Designing a nanobody against the hemin transport protein HemS

A tryptophan on a beta strand marks this binding site on HemS, a hemin transport protein from Enterobacterales. Around it lie a phenylalanine, several acidic residues and a loop bearing a second tryptophan.

The target sequence is: MAVSRRSAPSATIWPTGVDNGALAQLLNAAQQAQNEIMIFVSNRGCVQIFTGQIERLLPQNGWLNVFNRRFTLHLIADAIAESWITRKPTKDGIVTSLELFAADGTQIAQLYGQRSEGQPEQTLWREQIAALQTRGIAA

The starting binder, a nanobody, is: DVQLQASGGGSVQAGGSLRLSCVASQNIDDFVMIGWYRQVPGSQRERVALIFRKAIDYAGSVEGRFTISRDNAKNSIYLQMNNLKPEDSAVYYCRAVLGDSYWGQGTQVTVSS

A model of the two together, with the target as the first chain:
């Protein structure tokens, strides 16, 4: 049984809903800034991980496409039904991700700024995440 | 369509306890997020306790006093509310997210001093 509890009443870390345009915005910001990011695409049986800069980003015909020399991602923009920022405390500080889900709750992808264990999260990644438009609580 | 039925609200004196229940029309494991929010008139709804994937998160104001739990066999989540204070008085709503966001009808909690 996992319980996320703190002994002192400080800032509580919880998932934050963001607009479903967040992925396009974040990839564009990372492409322009050329910071390294990580993209995880997984299913029941495997996890595929990209680490690197975004070389070319092309939204076209409802697809969001990443074209790198040795990595291609094609993502249907309208398949994203929910987008969330998560913040996880670690021994290296807070680690922040963008997580994307389809309408049936299946995870489409997770994104992080590149970092190695023992190092804090990139300041630039945190700024890029902070620029995303938060979603209000739907009635 | 997901339907959520909240119950268990009521009136108690400060220091008392209540247990809220939320029954979902489908398996709790289907939801990306499920949990409790609360609202006093004139304010926006505020997070109380959430289950996101497998992590549990509490608002600081209730941490240590409230416990969220689940019973998958009954498609239910619960909020055990101990050491209640007058400022906990609100309508409590359960919320589930699966593609869309779904809300229960709410259950009133009133804590008198």
């Amino acid at each position: 049984m996992a319980v996320s509890r703190r002994s002192a009443p400080s800032a509580t870390i919880w998932p934050t809903g963001v607009d479903n345009g967040a992925l396009a915005q974040l990839l564009n910001a990372a492409q322009q800034a050329q910071n390294e990011i990580m993209i995880f695409v997984s299913n029941r049986g495997c996890v595929q991980i990209f680490t690197g800069q975004i070389e070319r980003l092309l939204p076209q015909n409802g697809w969001l496409n990443v074209f790198n020399r040795r990595f291609t991602l094609h993502l249907i923009a309208d398949a994203i039904a929910e987008s969330w920022i998560t913040r996880k405390p670690t021994k290296d500080g807070i680690v922040t991700s963008l997580e994307l889900f389809a309408a049936d709750g299946t995870q489409i992808a997770q994104l992080y700024g590149q970092r190695s264990e023992g190092q804090p999260e990139q300041t630039l990644w945190r700024e890029q995440i902070a620029a995303l438009q938060t979603r209000g609580i739907a009635a | 369509d997901v339907q959520l039925q909240a119950s268990g609200g009521g009136s108690v004196q400060a220091g008392g306890s209540l247990r809220l229940s939320c029954v979902a029309s489908q398996n709790i494991d289907d939801f990306v997020m499920i949990g409790w929010y609360r609202q006093v008139p004139g304010s926006q709804r505020e997070r109380v306790a959430l289950i996101f994937r497998k992590a549990i998160d509490y608002a600081g104001s209730v941490e240590g006093r409230f416990t969220i739990s689940r019973d998958n066999a009954k498609n239910s989540i619960y909020l055990q509310m101990n050491n209640l204070k007058p400022e906990d008085s609100a309508v409590y709503y359960c919320r589930a997210v699966l593609g869309d966001s779904y809300w229960g009808q709410g259950t009133q909690v009133t804590v008198s001093s």

Residues are numbered sequentially along each chain, not by an antibody scheme. All structures and outcomes here are model predictions, so experiments might show something different.

The first mutant is R53P, in the binder's CDR2 loop, where Arg53 rests against the target's Phe101. It is likely a large setback. No reliable bound structure emerges, perhaps because proline both removes a long side chain and constrains the loop.

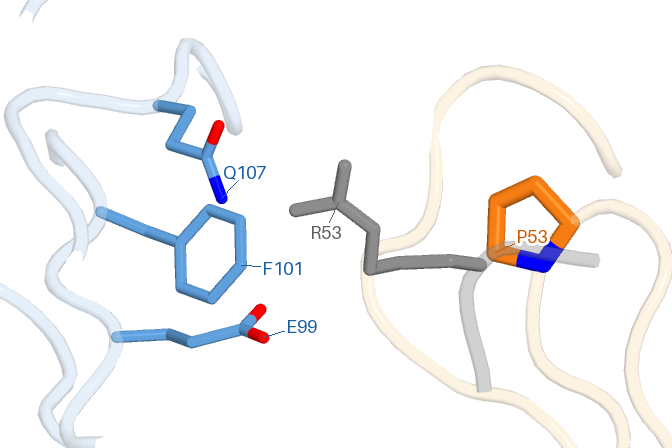
R53P is overlaid on the earlier pose, with the old side chain gray, the new one orange, and target Glu99, Phe101 and Gln107 blue. In every panel, a dashed line is a polar contact in that particular model; only those that persist from model to model count as bonds in the text.

F52S replaces a CDR2 ring nestled among the target's Pro15, Trp84, Thr86 and Phe101. Predicted affinity falls sharply, and the binder has no convincing placement. Serine is probably too small and polar to cover this largely hydrophobic patch.

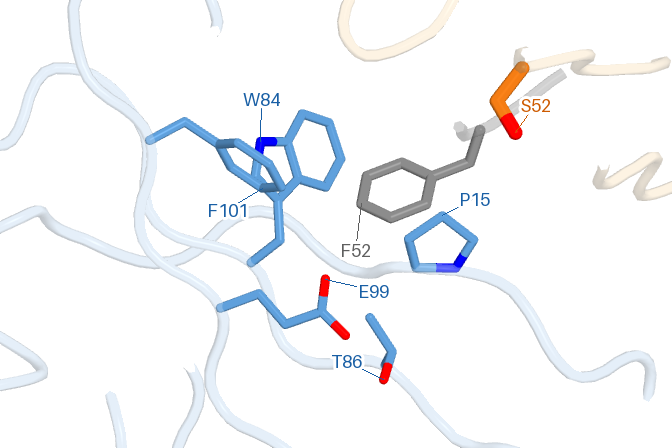
F52S is overlaid on the earlier pose near target Pro15, Trp84 and Phe101.

S101I changes a CDR3 serine that has no consistent contact with HemS. The modelled association is strongly disfavored, with no dependable binding geometry. Contacts do not explain this loss.

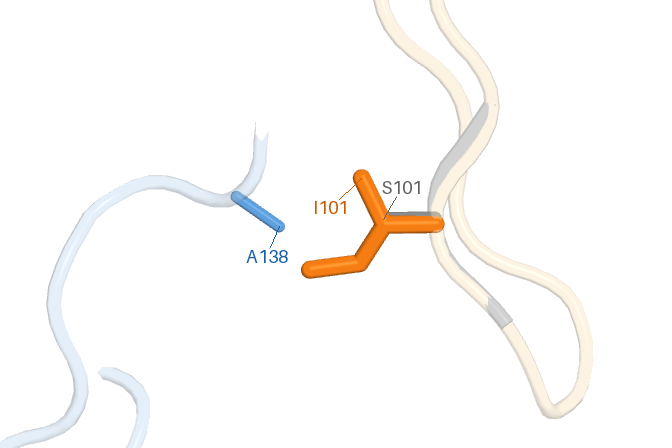
S101I is overlaid on the earlier pose near target Ala138.

G99R adds a side chain where CDR3 grazes the target's Ala81, Glu82 and Ala103. Binding is expected to go far down. The complex is uncertain, but arginine may simply lack room, however attractive the nearby acid looks.

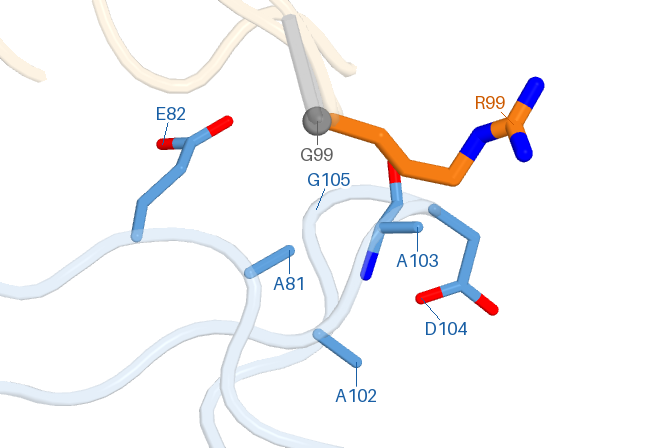
G99R is overlaid on the earlier pose near target Ala81, Glu82 and Ala103.

L98N alters the neighboring CDR3 leucine, which leans on the target's Asp104. The predicted outcome is a large loss of affinity. No clear pose results, though the shorter, polar asparagine may lose useful packing. The starting binder remains the best design so far.

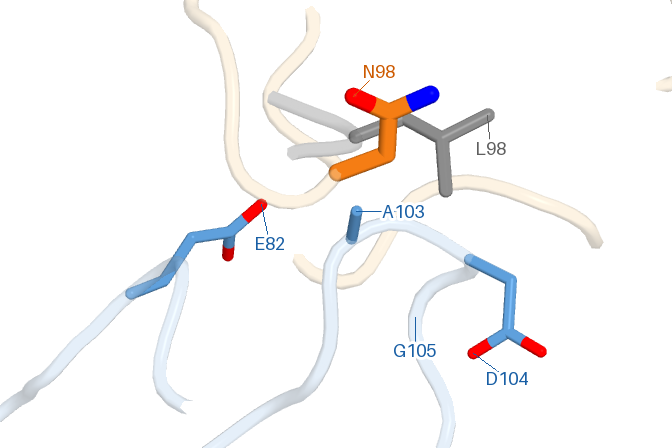
L98N is overlaid on the earlier pose near target Glu82 and Asp104.

Y58G removes a CDR2 tyrosine that lies against the target's Arg5. It is likely an improvement, and it is carried forward. Gly58 only brushes the target's Trp14, so the gain may come from shedding an awkwardly placed ring.

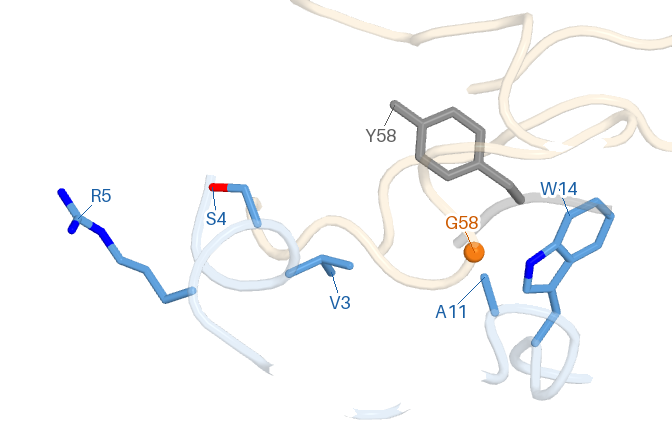
Y58G is shown with target Arg5 and Trp14.

D57V changes the adjacent CDR2 aspartate, which now touches the target's Pro15. Predicted affinity rises greatly over the best design so far, and the replacement is kept. Val57 contacts both Trp14 and Pro15 of the target. These nonpolar rings probably suit valine better than a carboxylate, which is costly to strip of water.

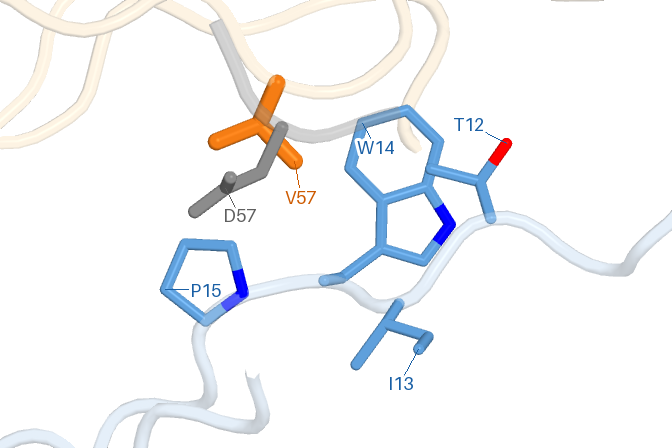
D57V is shown with target Trp14 and Pro15.

V97T swaps a methyl for a hydroxyl where CDR3 meets the target's Glu82 and Trp84. The modelled association is favored, and this mutant becomes the best design so far. Thr97 stays against the tryptophan and hydrogen bonds to the glutamate, as the binder's Leu98 backbone now does too. Threonine seems to preserve valine's shape while giving the acid a partner.

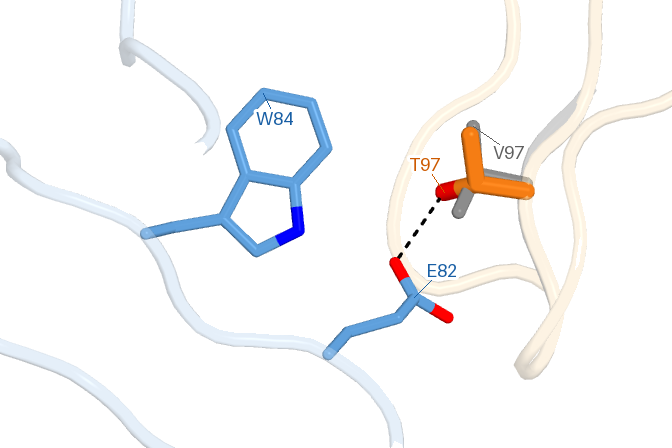
V97T is shown with target Glu82 and Trp84.

V32Y enlarges a CDR1 valine seated among the target's Glu82, Trp84, Phe101 and Gly105. Binding is expected to drop steeply. Tyr32 hydrogen bonds to Glu82, but the binder's Thr97 and Leu98 lose their bonds to it, and Thr97 leaves Trp84. The ring probably displaces CDR3, a cost that new contacts with the target's Ile137 do not repay.

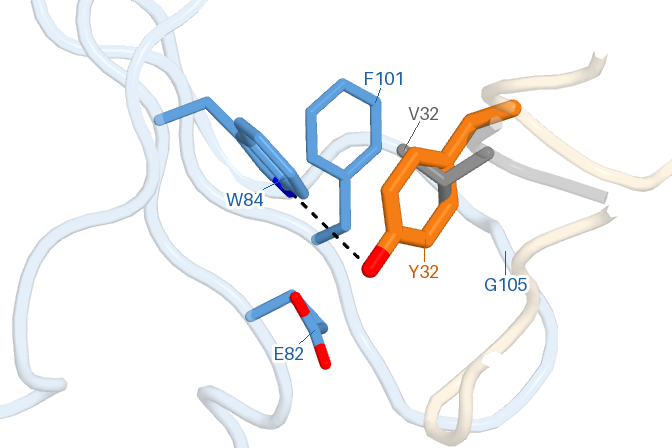
V32Y is shown with target Glu82, Trp84 and Phe101.

M33L replaces a CDR1 methionine lying on the target's Trp84. It is likely a wash and is not kept. Leucine touches the same ring, while elsewhere contacts shift from the target's Pro15 toward its Ile137. Either hydrophobic side chain appears adequate.

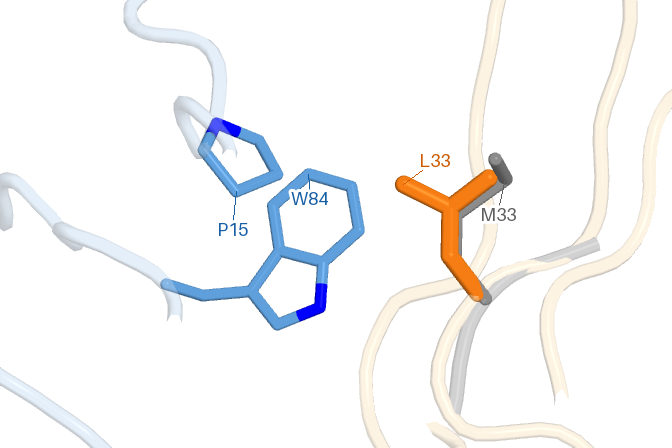
M33L is shown with target Pro15 and Trp84.

G58S revisits the CDR2 glycine, which skims the target's Thr12 and Trp14. Predicted affinity matches the best design so far, so glycine stays. The Ser58 backbone hydrogen bonds to Thr12, but the binder's Arg47 loses its bond to the target's Pro15 backbone. Such exchanges may cancel out.

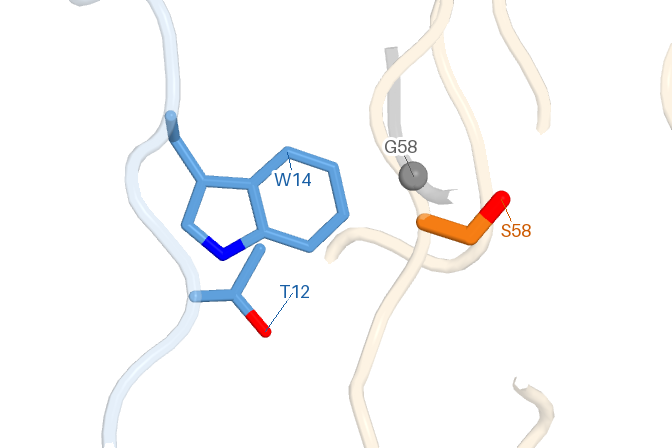
G58S is shown with target Thr12 and Trp14.

R53I replaces the CDR2 arginine, which by now forms a salt bridge with the target's Glu99 and a hydrogen bond with its Gln107, besides touching Phe101. The modelled association is strongly disfavored, and no trustworthy pose is found. Together with the proline mutant, this suggests that arginine's reach and charge matter.

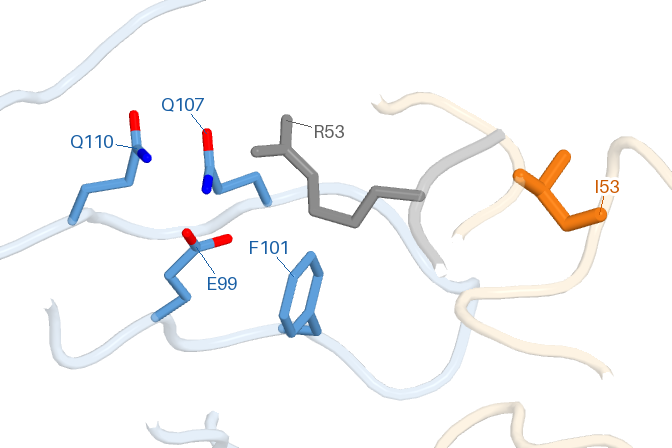
R53I is overlaid on the earlier pose near target Glu99, Phe101 and Gln107.

R95A shortens a CDR3 arginine that hydrogen bonds to the backbone of the target's Ala138 and Ala139 and rests on the latter. Binding is expected to go down. Ala95 hardly reaches the target's Ile137, although the binder's Met33 and Tyr37 gain contact there. Losing the polar hold on the target's C-terminus is the probable cost.

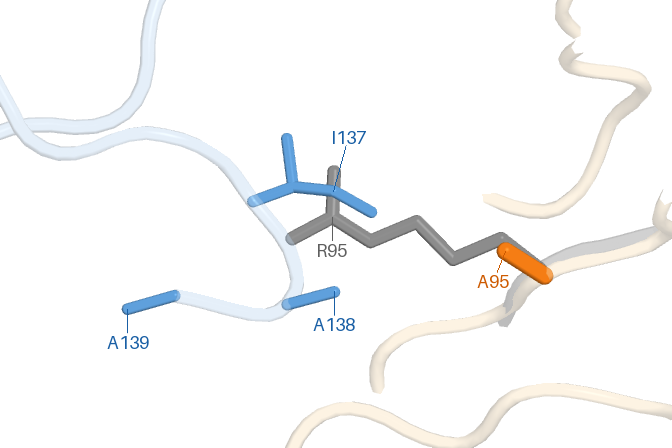
R95A is shown with target Ile137, Ala138 and Ala139.

F52Y adds a hydroxyl to the CDR2 ring that sits among the target's Pro15, Trp84, Thr86 and Phe101. The prediction is essentially no change in affinity, and phenylalanine stays. Tyrosine keeps those contacts and hydrogen bonds to the target's Glu99, a bond that may only make up for those lost to water.

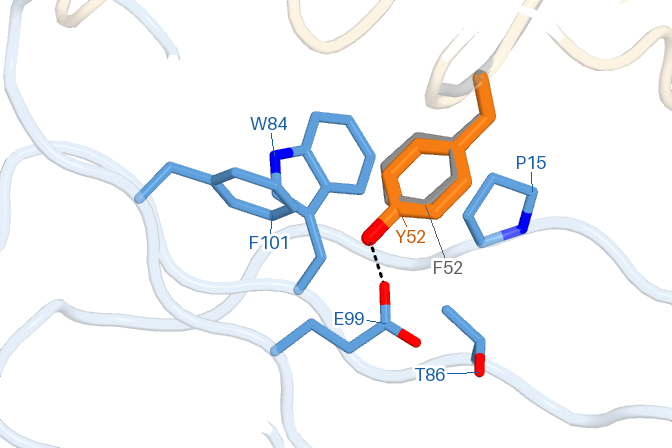
F52Y is shown with target Trp84, Glu99 and Phe101.

F52M trades the same ring, with the same neighbors, for a flexible hydrophobic chain. It is likely a major setback, and the binder cannot be placed with confidence. Comparison with serine and tyrosine suggests that this patch needs a flat aromatic ring, and that hydrophobicity alone is insufficient.

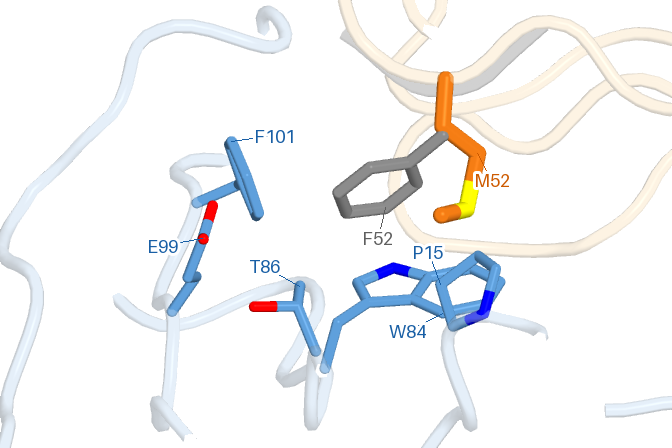
F52M is overlaid on the earlier pose near target Pro15, Trp84 and Phe101.

D30G removes a CDR1 aspartate in faint contact with the target's Asp104 and Gly105. Computed affinity is about level, and the replacement is not adopted. Glycine makes equally faint contact, so this side chain probably contributes little.

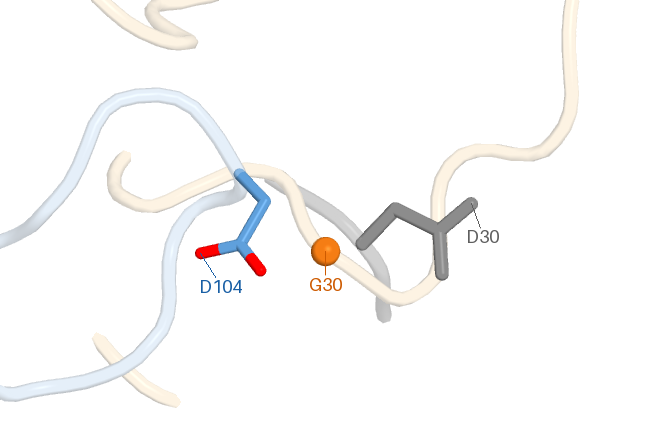
D30G is shown with target Asp104.

G58V puts a branched side chain on the CDR2 glycine at the edge of the target's Thr12 and Trp14. The modelled association is on par with the best design so far, which keeps glycine. Valine also makes little contact. Among other shifts, the binder's Gly60 backbone gains a bond to Thr12 while its Arg53 loses the salt bridge. The earlier gain at position 58 thus seems to reflect losing tyrosine more than gaining flexibility.

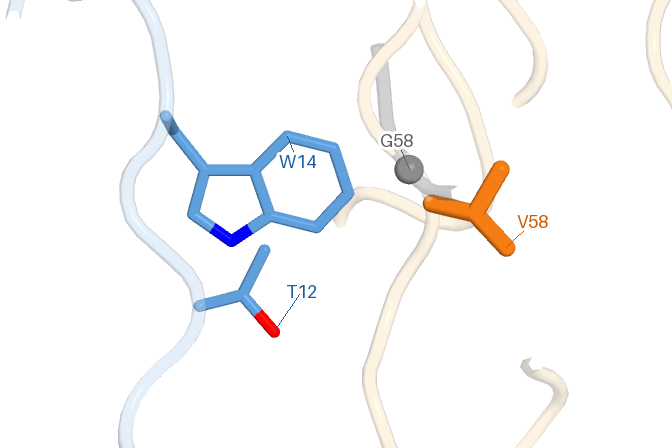
G58V is shown with target Thr12 and Trp14.

T97K replaces the CDR3 threonine that bonds to the target's Glu82 and touches its Trp84. Binding is expected to fall a long way. Lysine lies against both residues but forms no salt bridge, and the hydrogen bonds from binder positions 97 and 98 to Glu82 disappear. It is probably too long to put its charge to use here.

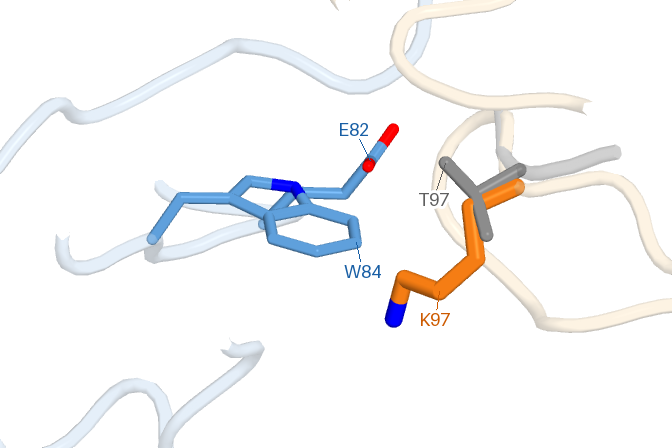
T97K is shown with target Glu82 and Trp84.

The best design overall is Y58G+D57V+V97T. It is predicted to bind far better than the start, through a confidently modelled interface.

Its sequence is: DVQLQASGGGSVQAGGSLRLSCVASQNIDDFVMIGWYRQVPGSQRERVALIFRKAIVGAGSVEGRFTISRDNAKNSIYLQMNNLKPEDSAVYYCRATLGDSYWGQGTQVTVSS

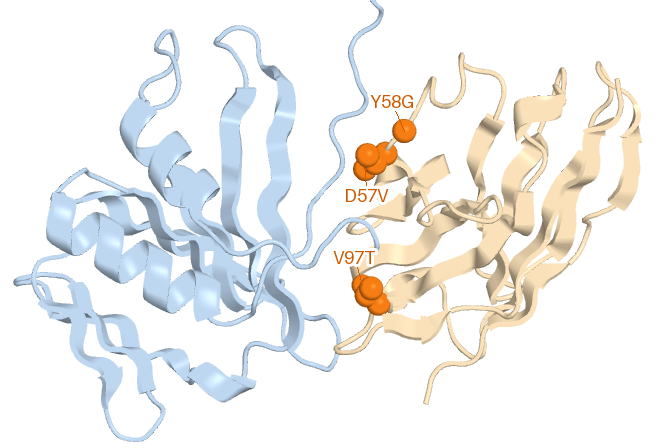
The final complex shows the target in pale blue and the binder in pale orange, with side chains that differ from the start as orange spheres.

The predictions favor a binder that covers the target's Trp84 and Phe101 with an aromatic ring at position 52, supported by a compact valine at 32 and methionine or leucine at 33. Against the target's Trp14 and Pro15, they favor nonpolar valine at 57, with a small residue at 58. Polar contacts surround this core: the binder's Arg53 pairs with target Glu99 and Gln107, its Arg95 holds the target's C-terminal backbone, and its Thr97 and the backbone of 98 and 99 bond to target Glu82.

The predictions also favor leaving the binder's Leu98, Gly99 and Ser101 alone, and avoiding an acid at 57 or a bulky ring at 32 or 58. They disfavor long, positively charged side chains at 97 and 99, where fit seems to matter more than the opposite charge nearby.